Engineer: The target is bacterial dTDP-4-dehydrorhamnose 3,5-epimerase: MPLTQSGNVSARRFEIEGPLLLQVRRFGDHRGFFMETYSQRDFEAVGVTDRFVQDNHSLSATPGTLRGMHFQLPPHAQAKLVRVLRGAVLDVIVDLRRASPSFGRHVAATLTAKGAEQLYVPAGFAHGFVTLEPDTEVAYKVTDYYAPECDRGLAWDDPDLALPWPELPDGPLLSAKDRVHPRLRDLPALF

The starting minibinder is: MRRRLSRRNYFFIIYNDLRGKLKAVAVLASDAEEDREEAVEEFEADGYVLVSQEGRELFLEKR

Predicted structure:
């Protein structure tokens, strides 16, 4: 997979145009570590050119907690830059851009605190994740504020999408809202 | 292998290619053969086959 690097960040591209898997350098010693988890100059150089306006933070106590699939519509579409502060997730995104040759295709990547991975999610993708460890903390930057009139969802378990969620013996822990999102086939053209 | 809720010695990416086929890249944390074997076994249990390797990157496809 093609790799670009600038300073302390590297980015991998996918066949699906737009998303990037990033990794930041960790500088460790006997006290712990230091990372530049966002540096505008270097992140722009590897392809993250959006202006982020808000940072969000979640804690999910139970492994198998699933949040998604979420997106916001224009004029309040969001790109996201997602990382894990503690624990690990499988992060999943689905291309909703109707003109894209990869419409309805997905990327799924492990993101861990230890590995310092980040996922860049362009506007026009549905986004969700499932936690793989207890007390997992996710932080993400967004390019626009919450706009409830533009907030939408995509079914996490859409049978047409073959999303690669891990085996969850008791099923995922979901909000009520996340249980009832439409399938992709039932969404209008949105991007 | 079922991708269980457990710690791994690699991270991975799963994606559709443009024809809809499921592919994976596993990126090993080390050069240890045990780490490679663990990753391959987990993906093979989930129906993938190893196609190639470049350094610490294992390229897999679901059959």
């Amino acid at each position: 997979m093609p790799l670009t690097q600038s300073g302390n960040v590297s980015a991998r591209r996918f066949e699906i145009e737009g998303p990037l898997l990033l990794q930041v350098r960790r500088f460790g010693d006997h006290r712990g570590f230091f990372m530049e988890t966002y540096s505008q100059r270097d992140f722009e150089a590897v392809g993250v050119t959006d202006r982020f306006v808000q940072d969000n933070h979640s804690l999910s106590a139970t492994p198998g907690t699933l949040r998604g699939m979420h997106f916001q519509l224009p004029p309040h579409a969001q790109a996201k830059l997602v990382r894990v502060l503690r624990g690990a997730v499988l992060d999943v995104i689905v291309d909703l851009r109707r003109a894209s040759p990869s419409f309805g295709r997905h990327v799924a990547a492990t993101l861990t605190a230890k590995g310092a991975e980040q996922l860049y999610v362009p506007a026009g993708f549905a986004h969700g994740f499932v936690t793989l460890e207890p007390d997992t903390e996710v932080a993400y930057k967004v390019t626009d504020y919450y706009a409830p009139e533009c907030d939408r969802g995509l079914a996490w378990d859409d049978p047409d999408l073959a999303l690669p969620w891990p085996e969850l013996p008791d099923g995922p822990l979901l909000s009520a809202k996340d249980r009832v999102h439409p399938r992709l086939r039932d969404l209008p053209a949105l991007f | 292998m079922r991708r269980r809720l457990s710690r791994r010695n690699y991270f991975f990416i799963i994606y559709n290619d443009l024809r809809g086929k499921l592919k994976a890249v596993a990126v090993l944390a080390s050069d240890a053969e045990e780490d490679r074997e663990e990753a391959v076994e987990e993906f093979e249990a989930d129906g993938y086959v190893l196609v190639s390797q470049e350094g610490r990157e294992l390229f897999l496809e679901k059959r």

Analyst: All structures and outcomes here are computed rather than measured, with each change judged from a predicted interface.

Engineer: Is the binder's L18E/K62R variant predicted to bind more strongly than the starting sequence?

Analyst: No, far more weakly. Binder loop residue L18 rests against target S102, while K62, on the fourth strand, has no stable partner. The variant cannot be placed confidently on the target, and neither change can be blamed alone.

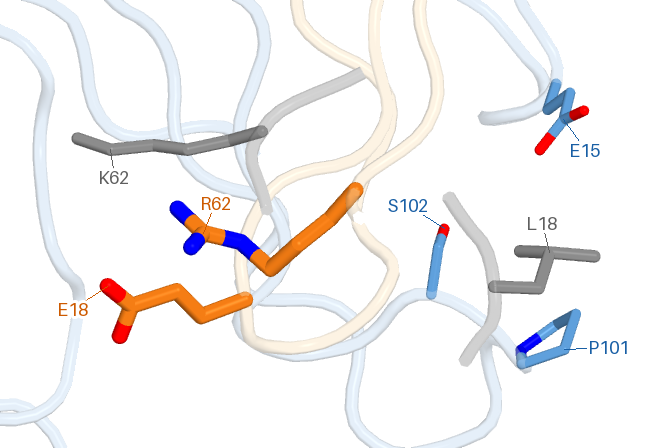
L18E/K62R is overlaid on the earlier pose near target E15, P101 and S102, with old side chains gray, new ones orange and target residues blue. These views use one predicted model apiece and draw its polar contacts as dashes; the text goes by what most predictions agree on, which may be fewer bonds.

Engineer: Is I14S/L18K expected to be worse at binding than the parent sequence?

Analyst: Yes, much worse. On the binder's first strand, I14 pairs its backbone with target A108 and leans on target P164. Serine would offer less nonpolar surface there, and lysine adds a charge in the loop. Either might matter, but the variant has no reliable placement to inspect.

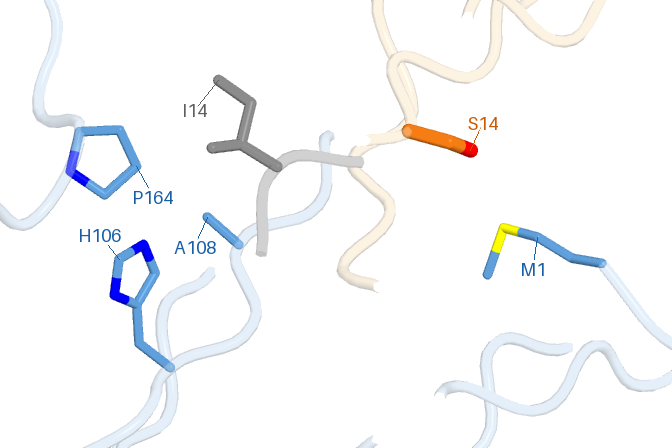
I14S is superimposed on the earlier pose beside target M1, H106, A108 and P164.

Engineer: How would you classify the predicted effect of D17E/E57W on affinity: enhancing, neutral or detrimental?

Analyst: Strongly detrimental, and the binding position becomes uncertain. Binder D17 lies near the like charge of target E15, a mismatch that glutamate would preserve. Binder E57, on the fourth strand, forms a salt bridge with target R12 that tryptophan cannot make, which may contribute to the loss.

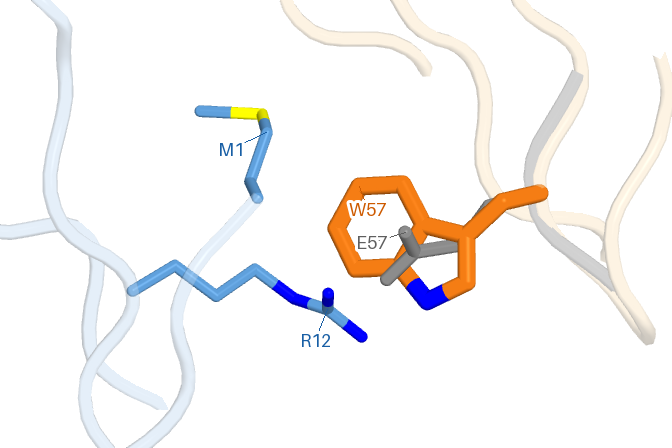
E57W is mapped onto the earlier pose with target M1 and R12.

Engineer: Is F11R a stronger binder in the predictions?

Analyst: Yes, stronger. On the binder's first strand, F11 lies against target L21, Q23 and E117. Arginine stays against E117 and adds a salt bridge to it, suggesting that a complementary charge suits this spot better than an aromatic ring. F11R enters the parent sequence.

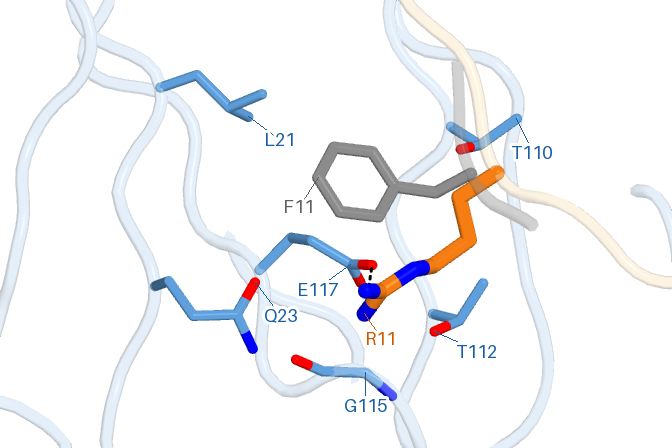
F11R is shown among target L21, Q23, T110, T112, G115 and E117.

Engineer: Does L5R/N16R have worse modelled binding than that new parent sequence?

Analyst: Yes, far worse. Binder loop residue L5 nestles among target P63, L132, P166 and L168. Binder N16 touches target R105 and hydrogen-bonds with target H106 through both backbone and side chain. Arginine seems ill suited to either the nonpolar patch or those close polar contacts, though no trustworthy arrangement emerges to show it.

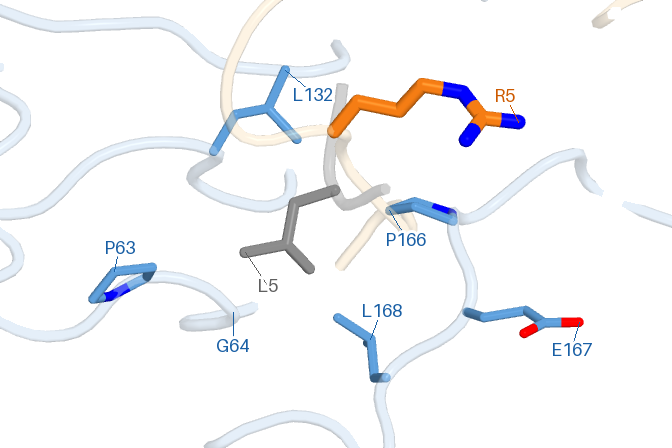
L5R is overlaid on the earlier pose amid target P63, G64, L132, P166, E167 and L168.

Engineer: Is E57D enhancing, neutral or detrimental for computed affinity?

Analyst: Severely detrimental, with no dependable model of the complex. Aspartate keeps the negative charge but is one methylene shorter than glutamate. Because this change comes alone, it suggests that the salt bridge to target R12 needs reach as well as charge.

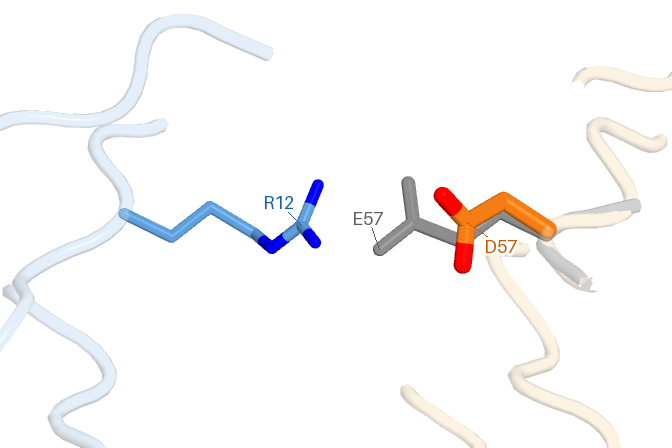
E57D is placed on the earlier pose next to target R12.

Engineer: Is R19Q/V25I predicted to bind more tightly than the parent sequence?

Analyst: No, much less tightly. Binder loop residue R19 only grazes target R105, and V25, on the second strand, contacts target M1. The pair removes a charge and adds bulk, but the variant's position is too uncertain for contacts to explain the drop.

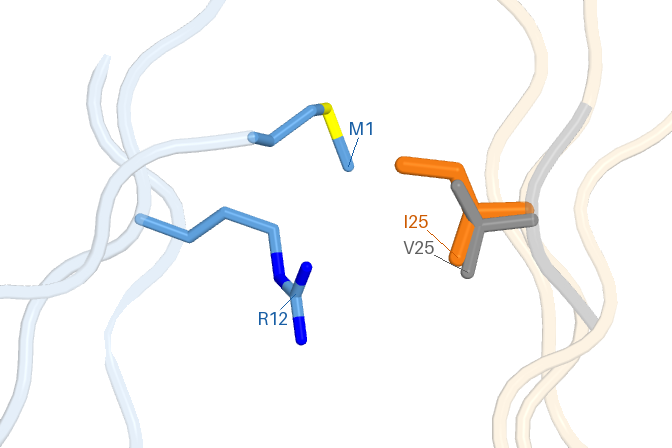
V25I is superimposed on the earlier pose near target M1 and R12.

Engineer: Is R11Y expected to make binding worse?

Analyst: Yes, far worse, and the binder is no longer placed with confidence. Tyrosine can donate a hydrogen bond, but it lacks the positive charge that binder R11 presents to target E117. Losing that salt bridge is a likely cause, and R11 stays.

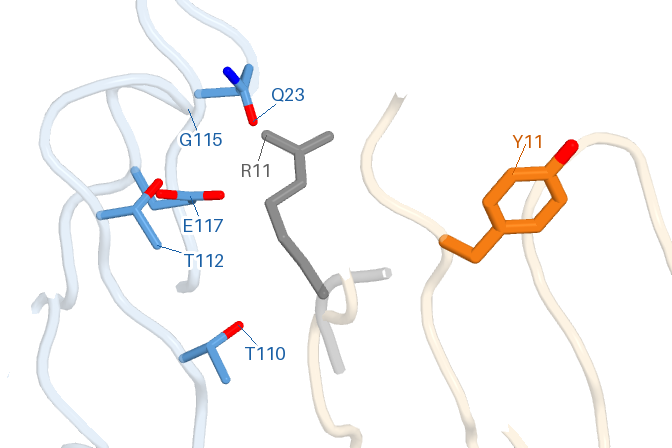
R11Y is mapped onto the earlier pose with target Q23, T110, T112, G115 and E117.

Engineer: How do the predictions classify the effect of S6G/L18P on affinity?

Analyst: As strongly detrimental. Binder loop position 6 loses its light touch on target L132. Binder L18 contacts target E15 and S102, whereas P18 lands by target T110 and E117, implying a shifted binding mode. The hydrogen bond from binder N16 to target H106 disappears, as does the salt bridge from binder K23 to target E15. This round cannot separate the two changes.

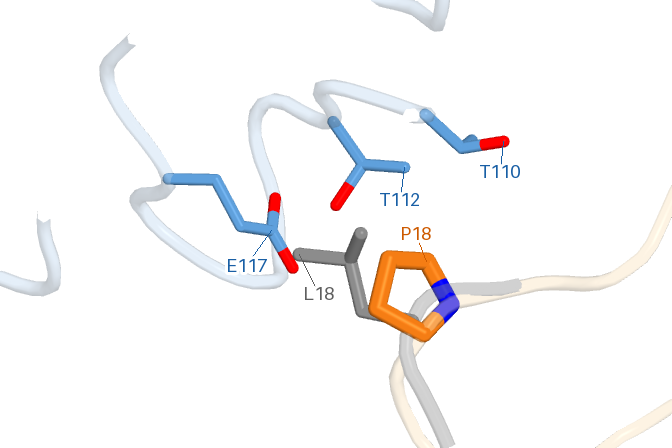
L18P appears near target T110, T112 and E117, with the old binder overlaid on the new pose.

Engineer: Is F12Y/A29E modelled as a stronger binder than the parent sequence?

Analyst: Yes, stronger, and both changes carry forward. On the binder's first strand, Y12 keeps phenylalanine's contacts with target L90 and T110, including the backbone hydrogen bonds to T110. Binder loop position 29 has no lasting target contact before or after. Binder L5 gains a contact with target G64, but the contacts do not reveal which change helps.

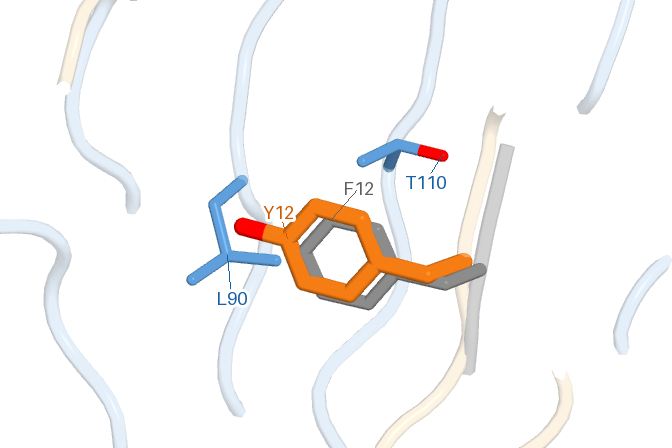
F12Y is shown beside target L90 and T110.

Engineer: Is R2N worse at binding, according to the predictions?

Analyst: No, about equivalent. Binder loop residue R2 lies against target E167, which asparagine only brushes. Meanwhile, binder M1 gains contact with target P164, and binder R7 forms a salt bridge with target E133. These gains may offset the loss, and the parent sequence keeps R2.

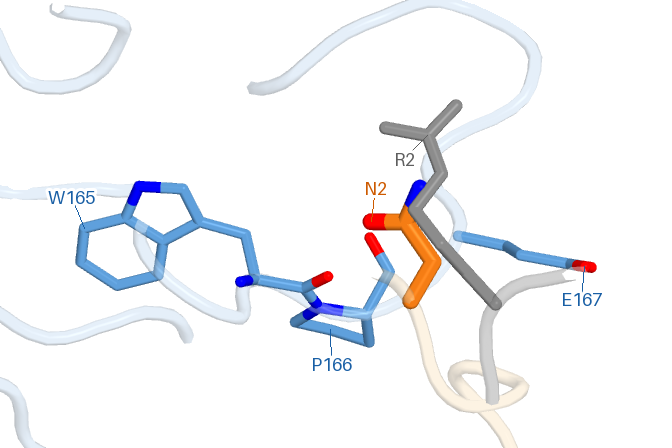
R2N is shown with target W165, P166 and E167.

Engineer: Would you class Y12R/L22V as enhancing, neutral or detrimental for predicted affinity?

Analyst: Detrimental. Arginine at binder position 12 keeps the backbone hydrogen bonds to target T110 but loses the ring's packing against L90 and T110. On the second strand, V22 gives up a faint contact with target H106. Binder R3 also loses its backbone pairing with target E167, although binder I13 and Y15 gain contacts with target M1 and F14, respectively. The missing ring is a plausible cause, but it is not isolated.

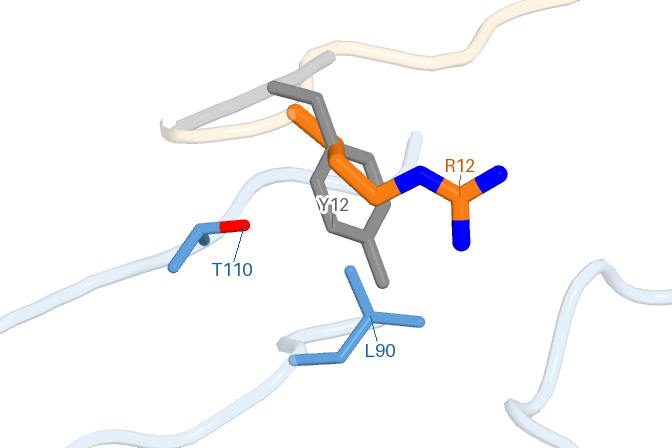
Y12R is shown next to target L90 and T110.

Engineer: Is L18P on its own expected to strengthen binding?

Analyst: No, to weaken it. Binder L18 touches target E15 and S102 and makes a backbone hydrogen bond to E15. Proline retains only the packing against E15. It has no backbone NH to donate and restricts the loop's shape, either of which could account for the decline.

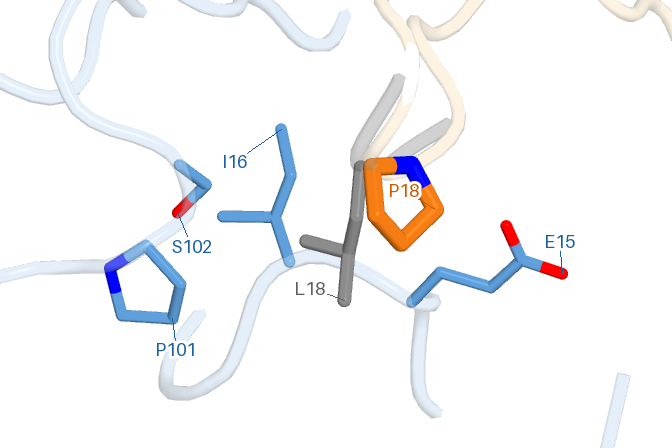
L18P is shown among target E15, I16, P101 and S102.

Engineer: Does I14Y/K23N fare worse than the parent sequence in computed binding?

Analyst: Yes, much worse. Binder Y14 preserves the backbone pairing with target A108 and the contact with P164, and adds packing against A108. On the second strand, N23 loses lysine's marginal contact with target E15. Binder R3 gains target P166, while binder L5 loses target G64. These modest shifts do not explain so large a drop, though the added bulk or lost charge might.

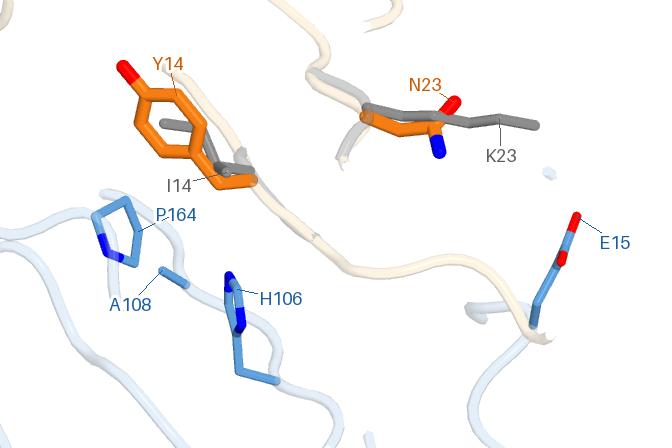
I14Y/K23N is shown with target E15, H106, A108 and P164.

Engineer: What is the predicted effect of S6V on affinity: enhancing, neutral or detrimental?

Analyst: Neutral. Binder S6 only skims target L132, and valine makes no persistent contact. The serine side chain seems to contribute little that could be lost, and the parent sequence stays as it is.

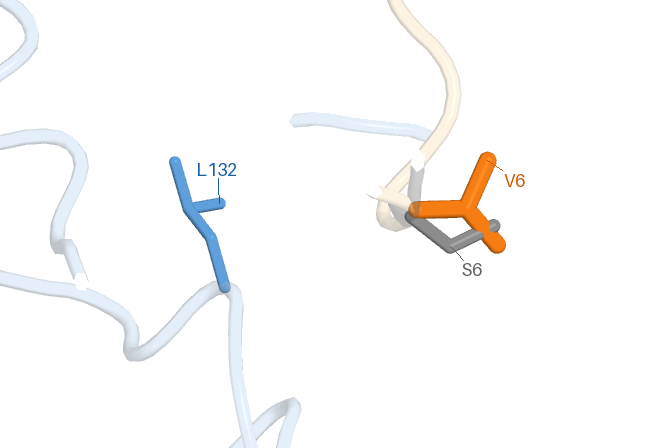
S6V is shown near target L132.

Engineer: Is S6G/V27M predicted to be a stronger binder?

Analyst: Yes, stronger, and both changes are kept. Binder G6 forms a backbone-to-backbone hydrogen bond with target L132, perhaps because glycine lets the loop bend more freely. Position 27, on the second strand, has no steady contact as either residue. The new bond is an appealing explanation, but glycine is never isolated, and it also appears in the much poorer S6G/L18P variant.

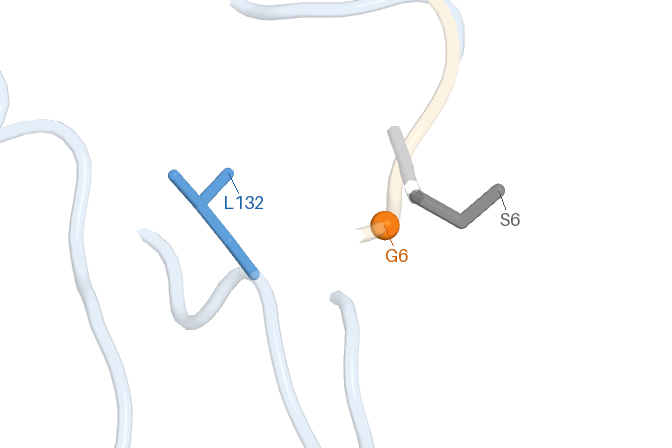
S6G is shown beside target L132.

Engineer: In this parent sequence, is R11Y expected to worsen binding?

Analyst: Yes, greatly. Binder R11 contacts target T112 and forms the salt bridge with E117. Tyrosine merely rests against E117, and binder M1 loses its contact with target E167. As in the earlier R11Y round, charge pairing appears to be what this position needs.

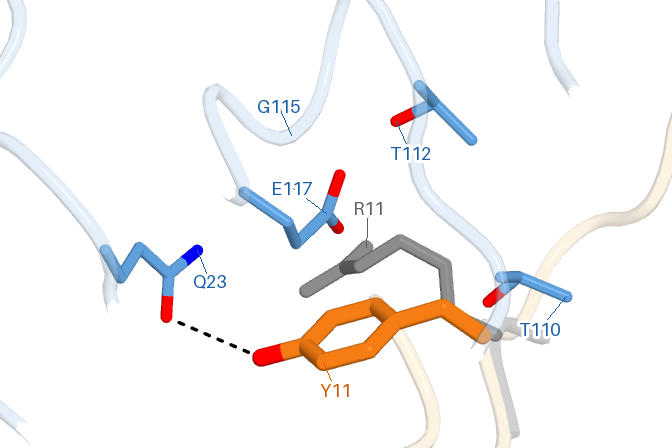
R11Y is shown among target Q23, T110, T112, G115 and E117.

Engineer: Which design ranks best overall?

Analyst: The one carrying S6G/F11R/F12Y/V27M/A29E, which has a confidently modelled interface and far better predicted binding than the start: MRRRLGRRNYRYIIYNDLRGKLKAVAMLESDAEEDREEAVEEFEADGYVLVSQEGRELFLEKR

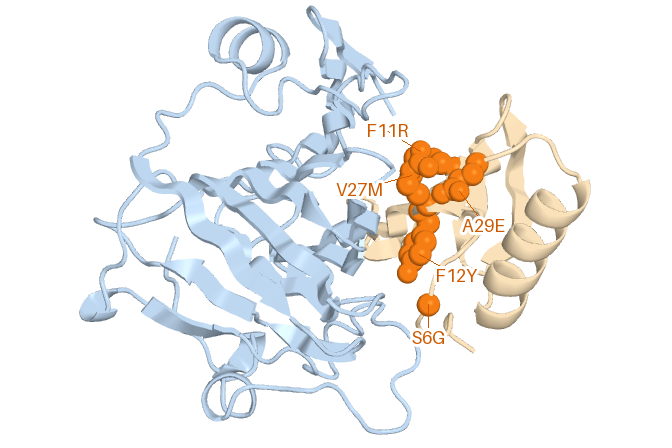
The whole final complex shows the target in pale blue and the binder in pale orange, with side chains that differ from the start as orange spheres.

Engineer: What does this target want from a binder?

Analyst: The predictions favor a first strand that pairs its backbone with the target's, joining binder Y12, I14 and N16 to target T110, A108 and H106. The preferred side chains are an aromatic at 12, a medium-sized aliphatic at 14 and a short amide at 16, although that evidence comes from paired changes. Binder I13, Y15 and V25 add nonpolar packing. In the loops, the favored design has leucine at 5 against the target's proline and leucine patch, glycine at 6 beside target L132, and leucine at 18 with its backbone free to hydrogen-bond.

The clearest preferences come from single changes: arginine at binder position 11 for target E117, and glutamate at 57, long enough to reach target R12. The predictions argue against phenylalanine or tyrosine at 11, aspartate at 57 and proline at 18, and more tentatively against putting charges at binder positions 5, 12, 16 and 18.